# Changes to a minibinder against a DUF4288 domain-containing protein

Target, a DUF4288 domain-containing protein: MQHNMYAVKLLFESVHSGEPDSTKMDGHYEENHDTLFEESIILVKASSSEEAHALSEQIAIQSEHTYVNMYDEQITWKFRKVLHVFELDDTSFETGKELYARFLHVKKNETVDTIVQTYYPEYK

Starting minibinder: MIEILSLTVGTDQYGFILIKLSLKQDGEYRSVFVDLPGINEESSREEILESLEAVAEKNISDPELREALIEKVKKRLQ

Co-folded model of the target and the binder:
Amino acid sequence: MQHNMYAVKLLFESVHSGEPDSTKMDGHYEENHDTLFEESIILVKASSSEEAHALSEQIAIQSEHTYVNMYDEQITWKFRKVLHVFELDDTSFETGKELYARFLHVKKNETVDTIVQTYYPEYK
Amino acid sequence: MIEILSLTVGTDQYGFILIKLSLKQDGEYRSVFVDLPGINEESSREEILESLEAVAEKNISDPELREALIEKVKKRLQ
């Protein structure tokens, strides 16, 4: 069977449910207005991009996890979407091997700093 | 049988250290999350490890998984 290697980007959402323990709530909890998502890239061996997509969904669903955080909230990391399937040219892992790439379409006159701020704000 | 696939260390929305361990157990893919109360990016290695050991003992019943998580984090923090 001929198999190729794929890098598959997945999106997960941190879904909160239930009520926090009011005795544990603090300023960090009350000041927070953000939610949390995770981008994850996994390797999948498959015969086609379509198979890689399907297998990655199975893996992502198996990886869903529920736990109780420090505030006694129930947290479920929920699989939301396959964002991209990238076929790798070969299976070797050496310095310089490209594991993932995509082209970003940006407006003319955007600077490198602006692009980083728009797509990677956590790396300023 | 537990196969460790990866370790992710970051921060949750409250600014506290959040650790994810991705693994394969008995042919199934699993993720385990641990949040470290009051521990942030400015905390020392010792503070992180002390909190991790306490939280892992409280929240992870499988001793093999606890040991794997702690060792993986120690290696990451070197």

All structures and binding effects here were predicted by computation, and none was measured.

## Glu28Ile + Tyr29Asp + Phe33Glu

This mutant was compared with the starting design, and its predicted binding was far worse. On the binder's third strand, Tyr29 had rested against target Ile59 and Gln62, Phe33 against target His65, Tyr67 and Trp77, while Glu28 had only grazed Gln62. The mutant could not be placed reliably on the target. Replacing interface rings with carboxylates, which are costly to bury, was a plausible cause, though no change was isolated.

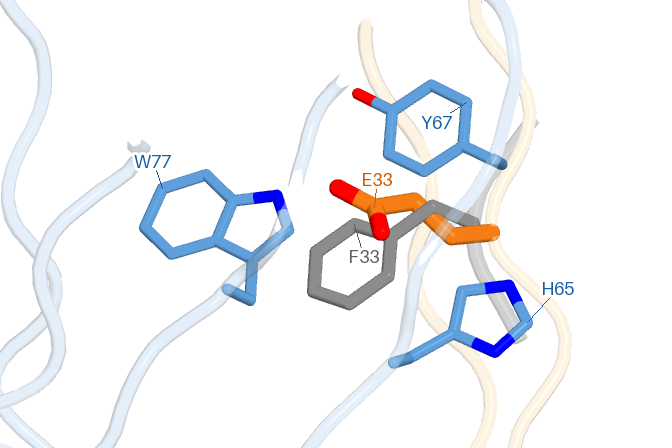
Phe33Glu laid onto the earlier design's pose, with the old side chain in gray, the new one in orange and target His65, Tyr67 and Trp77 in blue. Dashes in these pictures mark polar contacts in a single prediction; the text counts only contacts that most of the models share.

## Tyr29Met

The predicted outcome of Tyr29Met was a loss of binding. Binder Tyr29 had lain against Ile59 and Gln62 of a target helix, with a backbone hydrogen bond to Gln62. With methionine, no dependable binding pose emerged. A flexible hydrophobic chain apparently could not stand in for the broad, rigid ring.

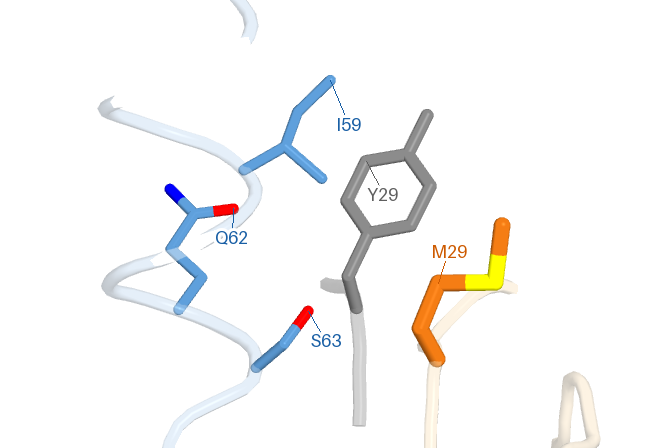
Tyr29Met beside target Ile59, Gln62 and Ser63.

## Phe33Tyr

Phe33Tyr was flagged in the predictions as probably tighter than the running best. The ring kept its place against target His65, Tyr67 and Trp77, and now also met target Glu38 and hydrogen-bonded to it. Offering a hydroxyl to that carboxylate while preserving the aromatic packing likely explained the gain. Binder Asp35 also exchanged its contacts with target Asn69 and Met70 for a hydrogen bond to Tyr67. This mutant became the running best.

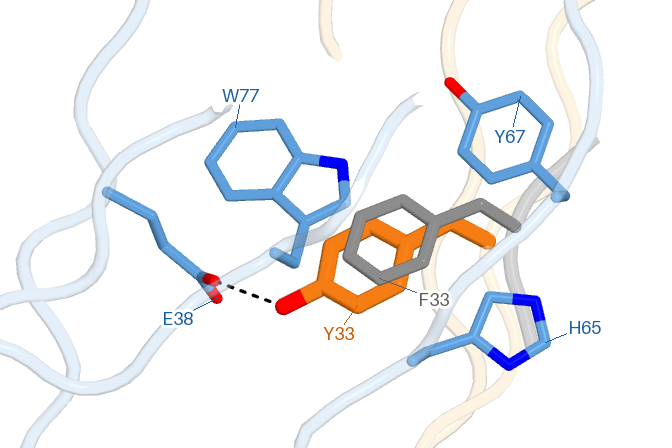
Phe33Tyr among target Glu38, His65, Tyr67 and Trp77.

## Phe16Tyr + Leu18Ala + Asp35Asn

Modelled against the target, this mutant lost affinity. On the binder's second strand, Tyr16 met target His28 and Met70 as phenylalanine had, while Ala18 gave up leucine's faint contacts with target Leu36, Tyr67 and Trp77. Binder Asn35 only brushed target Tyr67 and Asn69, without aspartate's hydrogen bond to Tyr67. Either the thinner packing or the missing bond could have mattered.

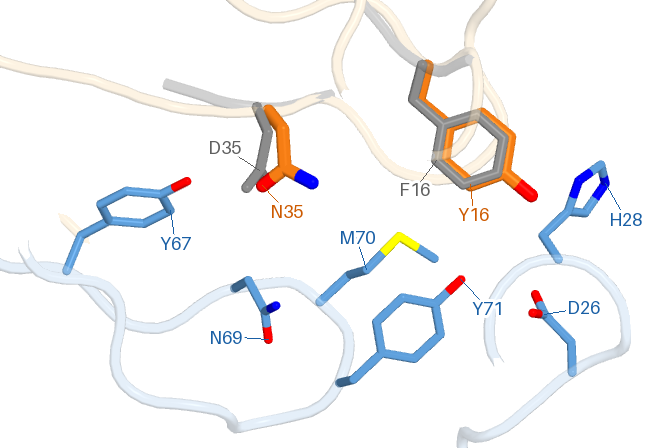
Phe16Tyr and Asp35Asn near target His28, Tyr67, Asn69 and Met70.

## Ser31Ile

Ser31Ile was set against the running best, and its computed binding was judged worse. On the third strand, binder Ser31 had touched target Ser63 and made a backbone hydrogen bond to target His65, whereas isoleucine only leaned on His65. Binder Tyr29 also lost its packing with target Ile59 and its bond to Gln62, although binder Asp35 regained its bond to the target Met70 backbone. The bulky branched side chain may have kept the strand from lying close.

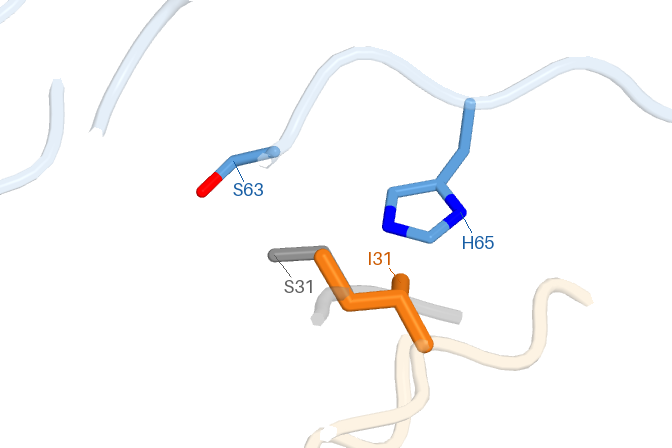
Ser31Ile beside target Ser63 and His65.

## Arg30Lys

The expected outcome of Arg30Lys was no real change in binding. Both residues at this third-strand position only skimmed target Gln62 and Ser63. The swap preserved the positive charge and had little contact to disturb. The running best kept Arg30.

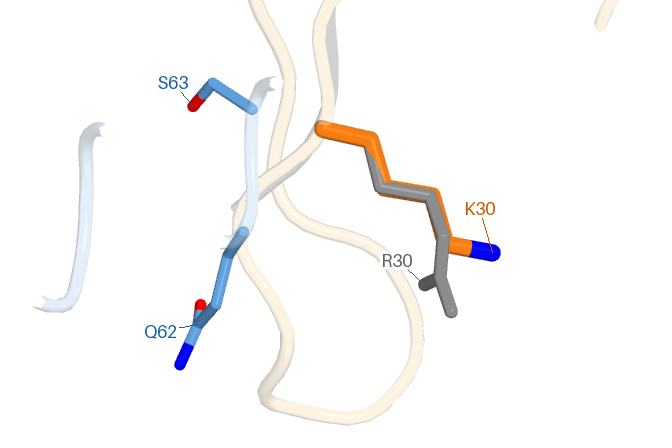
Arg30Lys near target Gln62 and Ser63.

## Asp12Ser

The prediction flagged Asp12Ser as probably indistinguishable from the running best. On the binder's first strand, aspartate and serine alike lay at the edge of contact with target Leu36, so the charge seemed dispensable. Binder Tyr14 lost its contact with target His28 at no evident cost. Asp12 stayed.

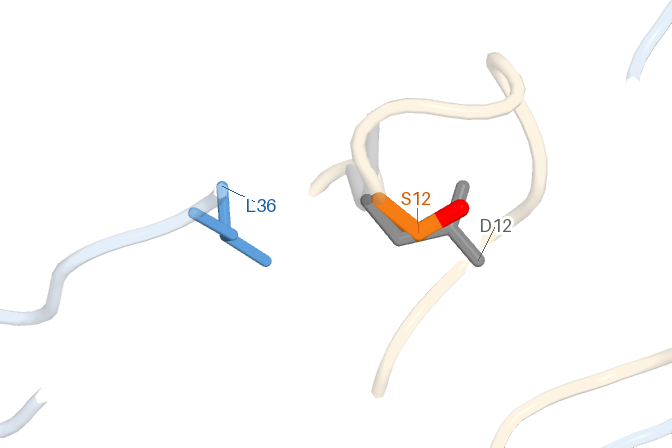
Asp12Ser beside target Leu36.

## Gly38Tyr

Gly38Tyr, assessed against the target, gave a predicted gain in affinity. Glycine in this binder loop had made no lasting contact. Tyrosine reached target His28 and Met70 and hydrogen-bonded to target Asp26. It probably helped by extending the patch already occupied by binder Phe16, with a ring for packing and a hydroxyl suited to the carboxylate. Tyr38 joined Tyr33 in the running best.

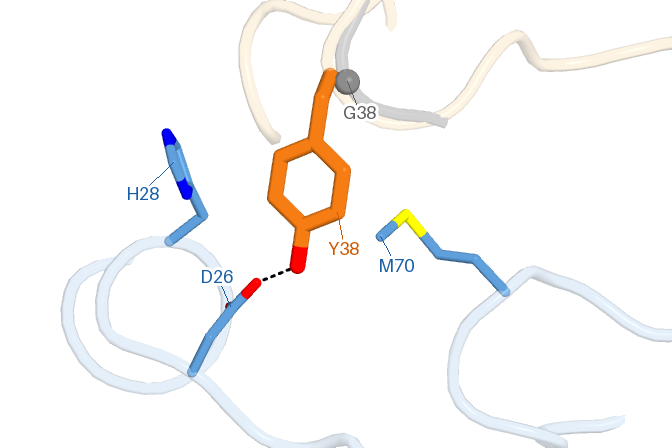
Gly38Tyr with target Asp26, His28 and Met70.

## Asp12Asn + Gln13Thr + Ser31Asn

Against the running best, this mutant's modelled binding was judged equivalent. Binder Asn12 remained marginal to target Leu36. In the adjoining loop, Thr13 replaced glutamine's hydrogen bond to target His16 with one to Asn32, and lay against target Asp34 and Thr35. Binder Asn31 kept the backbone bond to target His65 and paired its backbone with that of Ser63. One polar arrangement seemed about as good as the other, and the changes were not kept.

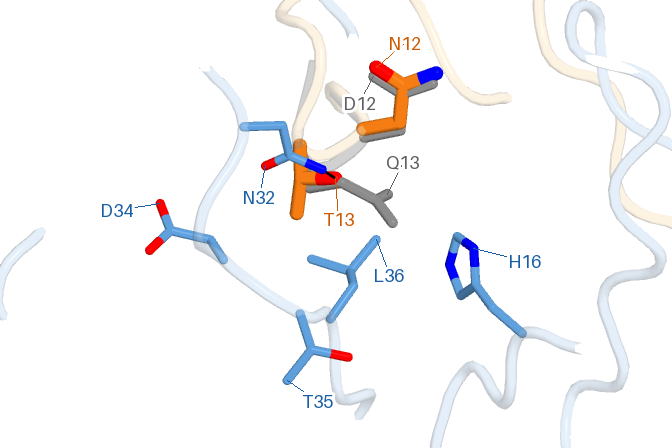
Gln13Thr and Asp12Asn near target His16, Asn32, Asp34, Thr35 and Leu36.

## Ser31Ala + Tyr33Ser + Pro63Glu

The predicted outcome of these changes was a gain in binding. Binder Ala31 sat against target His65, without serine's backbone bond or its contact with target Ser63. Binder Ser33 gave up tyrosine's contacts with target Glu38 and Trp77, but hydrogen-bonded to His65 and still met Tyr67. Position 63, in the binder's second helix, had no steady partner on the target before or after.

Binder Leu18, Lys20 and Asp35 settled against target Tyr67, His65 and Asn69 respectively, while Asp35 lost its bond to Tyr67 and binder Tyr38 left target His28. Smaller side chains may have let the sheet sit closer, but no single change could be credited. All three entered the running best alongside Tyr38.

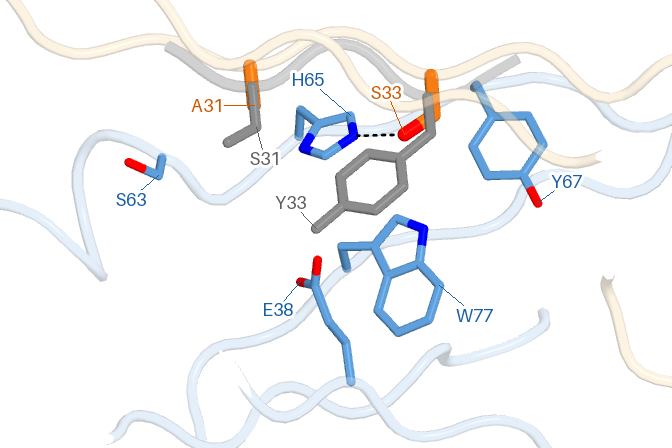
Tyr33Ser and Ser31Ala with target Glu38, Ser63, His65, Tyr67 and Trp77.

## Thr11Ser

Thr11Ser was flagged as probably no different from the running best in computed binding. Either residue on the binder's first strand only grazed target Leu36, so threonine's methyl group appeared to add little. Thr11 was retained.

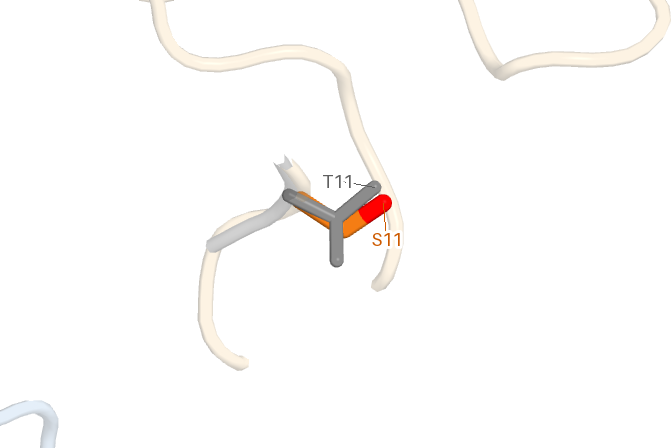
Thr11Ser, with no target residue close enough to be drawn.

## Tyr14Thr + Leu18Val + Asp35Glu

Evaluated against the target, this mutant showed a predicted loss in affinity. Binder Tyr14 had spread from its loop across target His28, Tyr29, Asn32 and Tyr71, whereas threonine reached only His28. Binder Val18 scarcely reached target Tyr67, where leucine had packed, while Glu35 preserved aspartate's contacts. Binder Gln13 shifted partners, and Lys20 no longer packed against target Glu38. The shorter side chains at 14 and 18 were the likeliest causes, though their effects could not be separated.

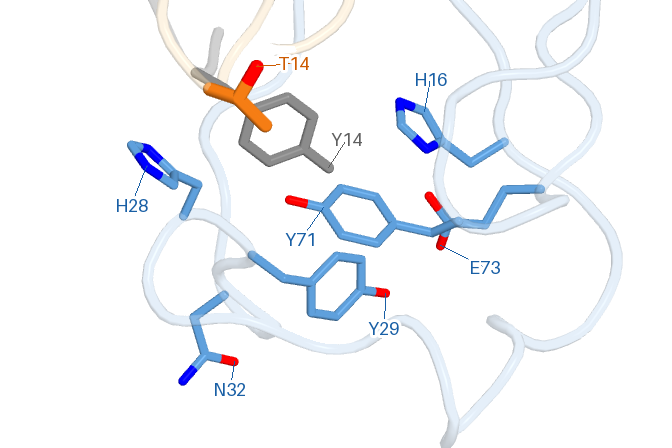
Tyr14Thr among target His28, Tyr29, Asn32 and Tyr71.

## Arg30Asn + Ser33Val + Pro37Leu

This mutant was weighed against the running best, and its expected binding was far worse. Binder Ser33 had hydrogen-bonded to target His65, the loop residue Pro37 had rested on target Met70, and Arg30 had been peripheral. Valine has no hydroxyl to offer, and leucine lacks proline's restraint on the backbone. Either might have mattered, but the mutant's placement was too uncertain for contacts to settle the cause.

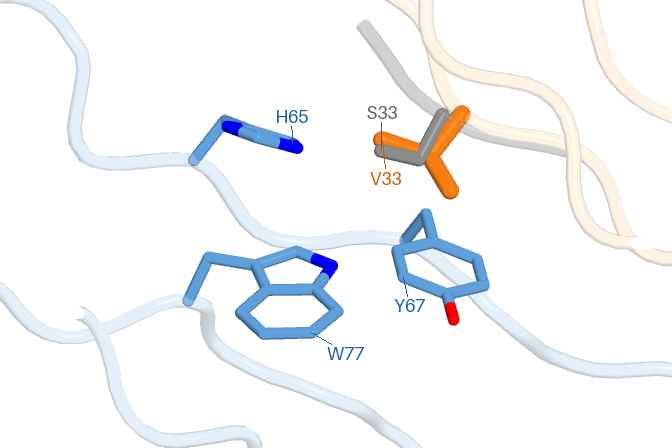
Ser33Val beside target His65, Tyr67 and Trp77.

## Tyr14Ile

The computed outcome of Tyr14Ile was a loss of binding. Isoleucine retained target His28 and Tyr71 but missed target Tyr29 and Asn32, and neighbouring binder Gln13 also lost touch with Asn32. As the earlier threonine mutant had suggested, this site seemed to need the reach and flat face of a ring, beyond hydrophobicity alone.

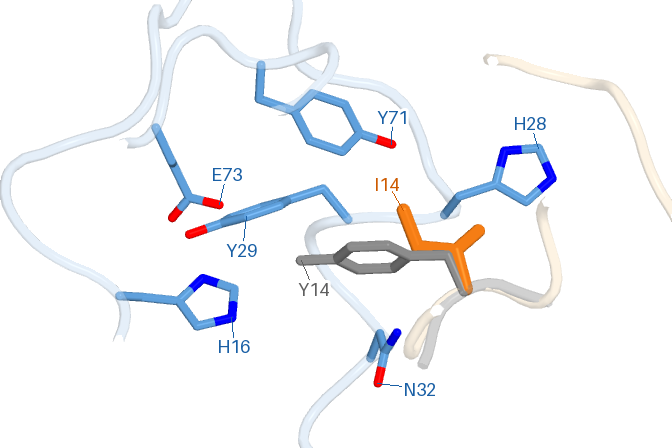
Tyr14Ile among target His28, Tyr29, Asn32 and Tyr71.

## Glu28His

Modelling flagged Glu28His as probably indistinguishable from the running best. At binder position 28, both glutamate and histidine made only glancing contact with target Gln62, which likely explained the indifference to charge and shape. Glu28 stayed.

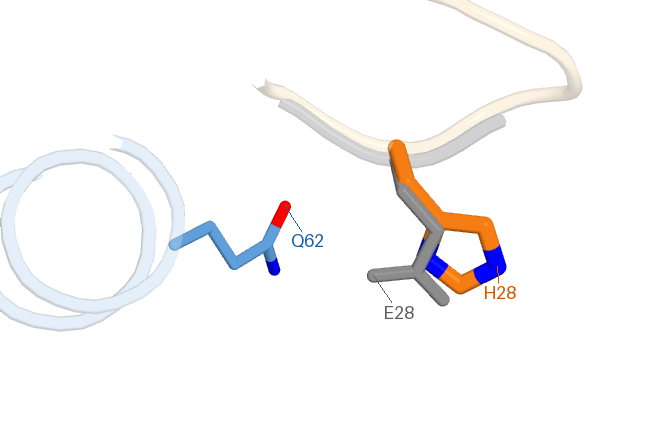
Binder Glu28His near target Gln62.

## Gln13Glu + Lys20Arg + Ala31Val

Modelled against the target, this mutant showed a large loss in affinity. Binder Glu13 kept the hydrogen bond to target His16 and added one to Ser14, but its packing moved from target Asn32 and Asp34 to His16, His33 and Leu36. Binder Arg20 kept the salt bridge to target Glu38 but lost His65, and Val31 touched target Ser63 as well as His65. These contacts did not explain so large a loss. A new negative charge near target Asp34, or branching at 31 as with isoleucine, may have contributed.

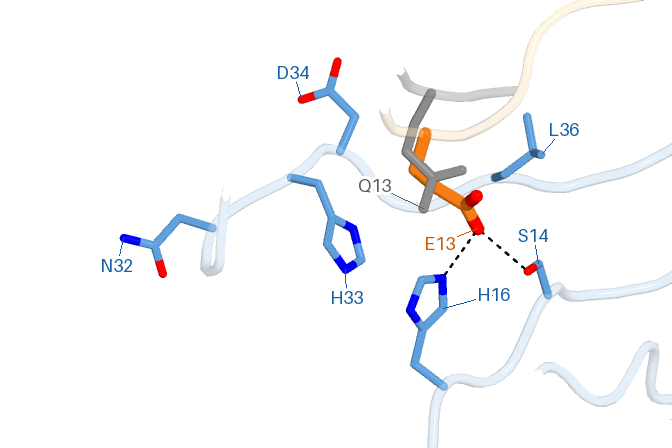
Gln13Glu with target Ser14, His16, Asn32, His33, Asp34 and Leu36.

## Asp35Glu

Asp35Glu was compared with the running best, and its predicted binding was equivalent. Like aspartate, glutamate lay against target Asn69 and hydrogen-bonded to the backbone of target Met70. This tolerance pointed to the other two changes as the source of the loss in Tyr14Thr + Leu18Val + Asp35Glu. Asp35 was retained.

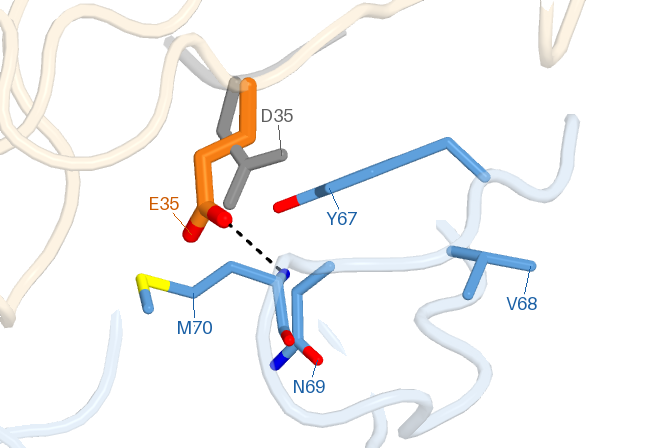
Asp35Glu alongside target Tyr67, Val68, Asn69 and Met70.

## Ala31Glu

The expected outcome of Ala31Glu was a loss of binding. Glutamate kept alanine's contact with target His65 and added Ser63, but brought its negative charge close to target Glu38. Binder Tyr14 also traded contact with target His28 for a hydrogen bond to Glu73. Charge repulsion, perhaps together with the extra bulk, was the probable cause, and Ala31 stayed.

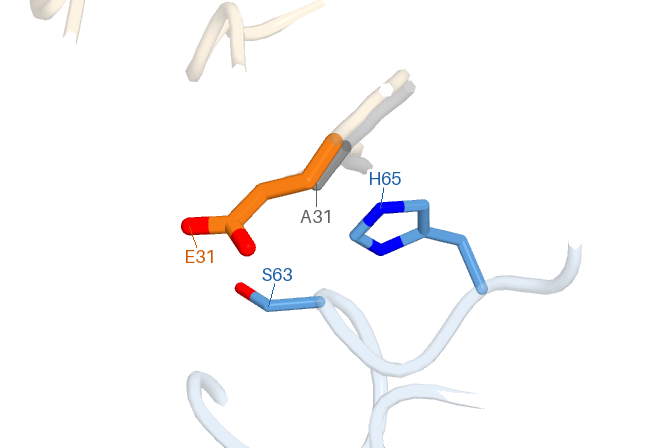
Ala31Glu beside target Ser63 and His65.

## The final design and what the target wants

The best design overall came from the Ser31Ala + Tyr33Ser + Pro63Glu mutant. It differed from the start by Ser31Ala + Phe33Ser + Gly38Tyr + Pro63Glu and was predicted to bind far better, with a confidently modelled interface.

Final sequence: MIEILSLTVGTDQYGFILIKLSLKQDGEYRAVSVDLPYINEESSREEILESLEAVAEKNISDEELREALIEKVKKRLQ

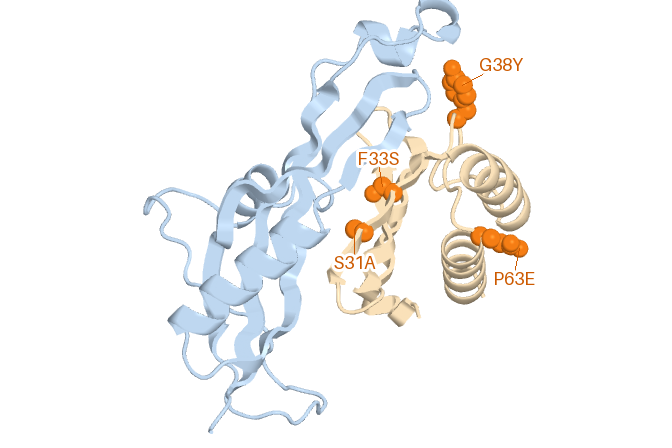
The final complex, with the target in pale blue, the binder in pale orange and the side chains that differ from the start as orange spheres.

The predictions favored a binder sheet laid against target His65 and Tyr67, with aromatic side chains around it. Single changes supported tyrosine at three binder positions: 14, against target His28, Tyr29, Asn32 and Tyr71; 29, against target Ile59 and Gln62; and 38, against target Asp26 and Met70.

Within the sheet, they favored a compact, uncharged residue such as alanine or serine at binder position 31. At 33, they favored a hydroxyl, either tyrosine reaching target Glu38 or, together with Ala31 and Glu63, serine reaching target His65. Binder Leu18 covered target Tyr67, Lys20 supplied a positive charge for target Glu38, and Phe16 and Pro37 gave target Met70 nonpolar partners. Binder Gln13 hydrogen-bonded to target His16. None of those five was changed alone, so their requirements remained less certain. Either acidic residue served at 35, and the peripheral binder positions 11, 12, 28 and 30 tolerated the single changes tried.

The predictions argued against trading the binder's rings at 14 or 29 for aliphatic chains, and against branched bulk at 31 or a negative charge there, close to target Glu38. On the weaker evidence of combined changes, they also discouraged shortening binder Leu18 or placing valine or glutamate at 33.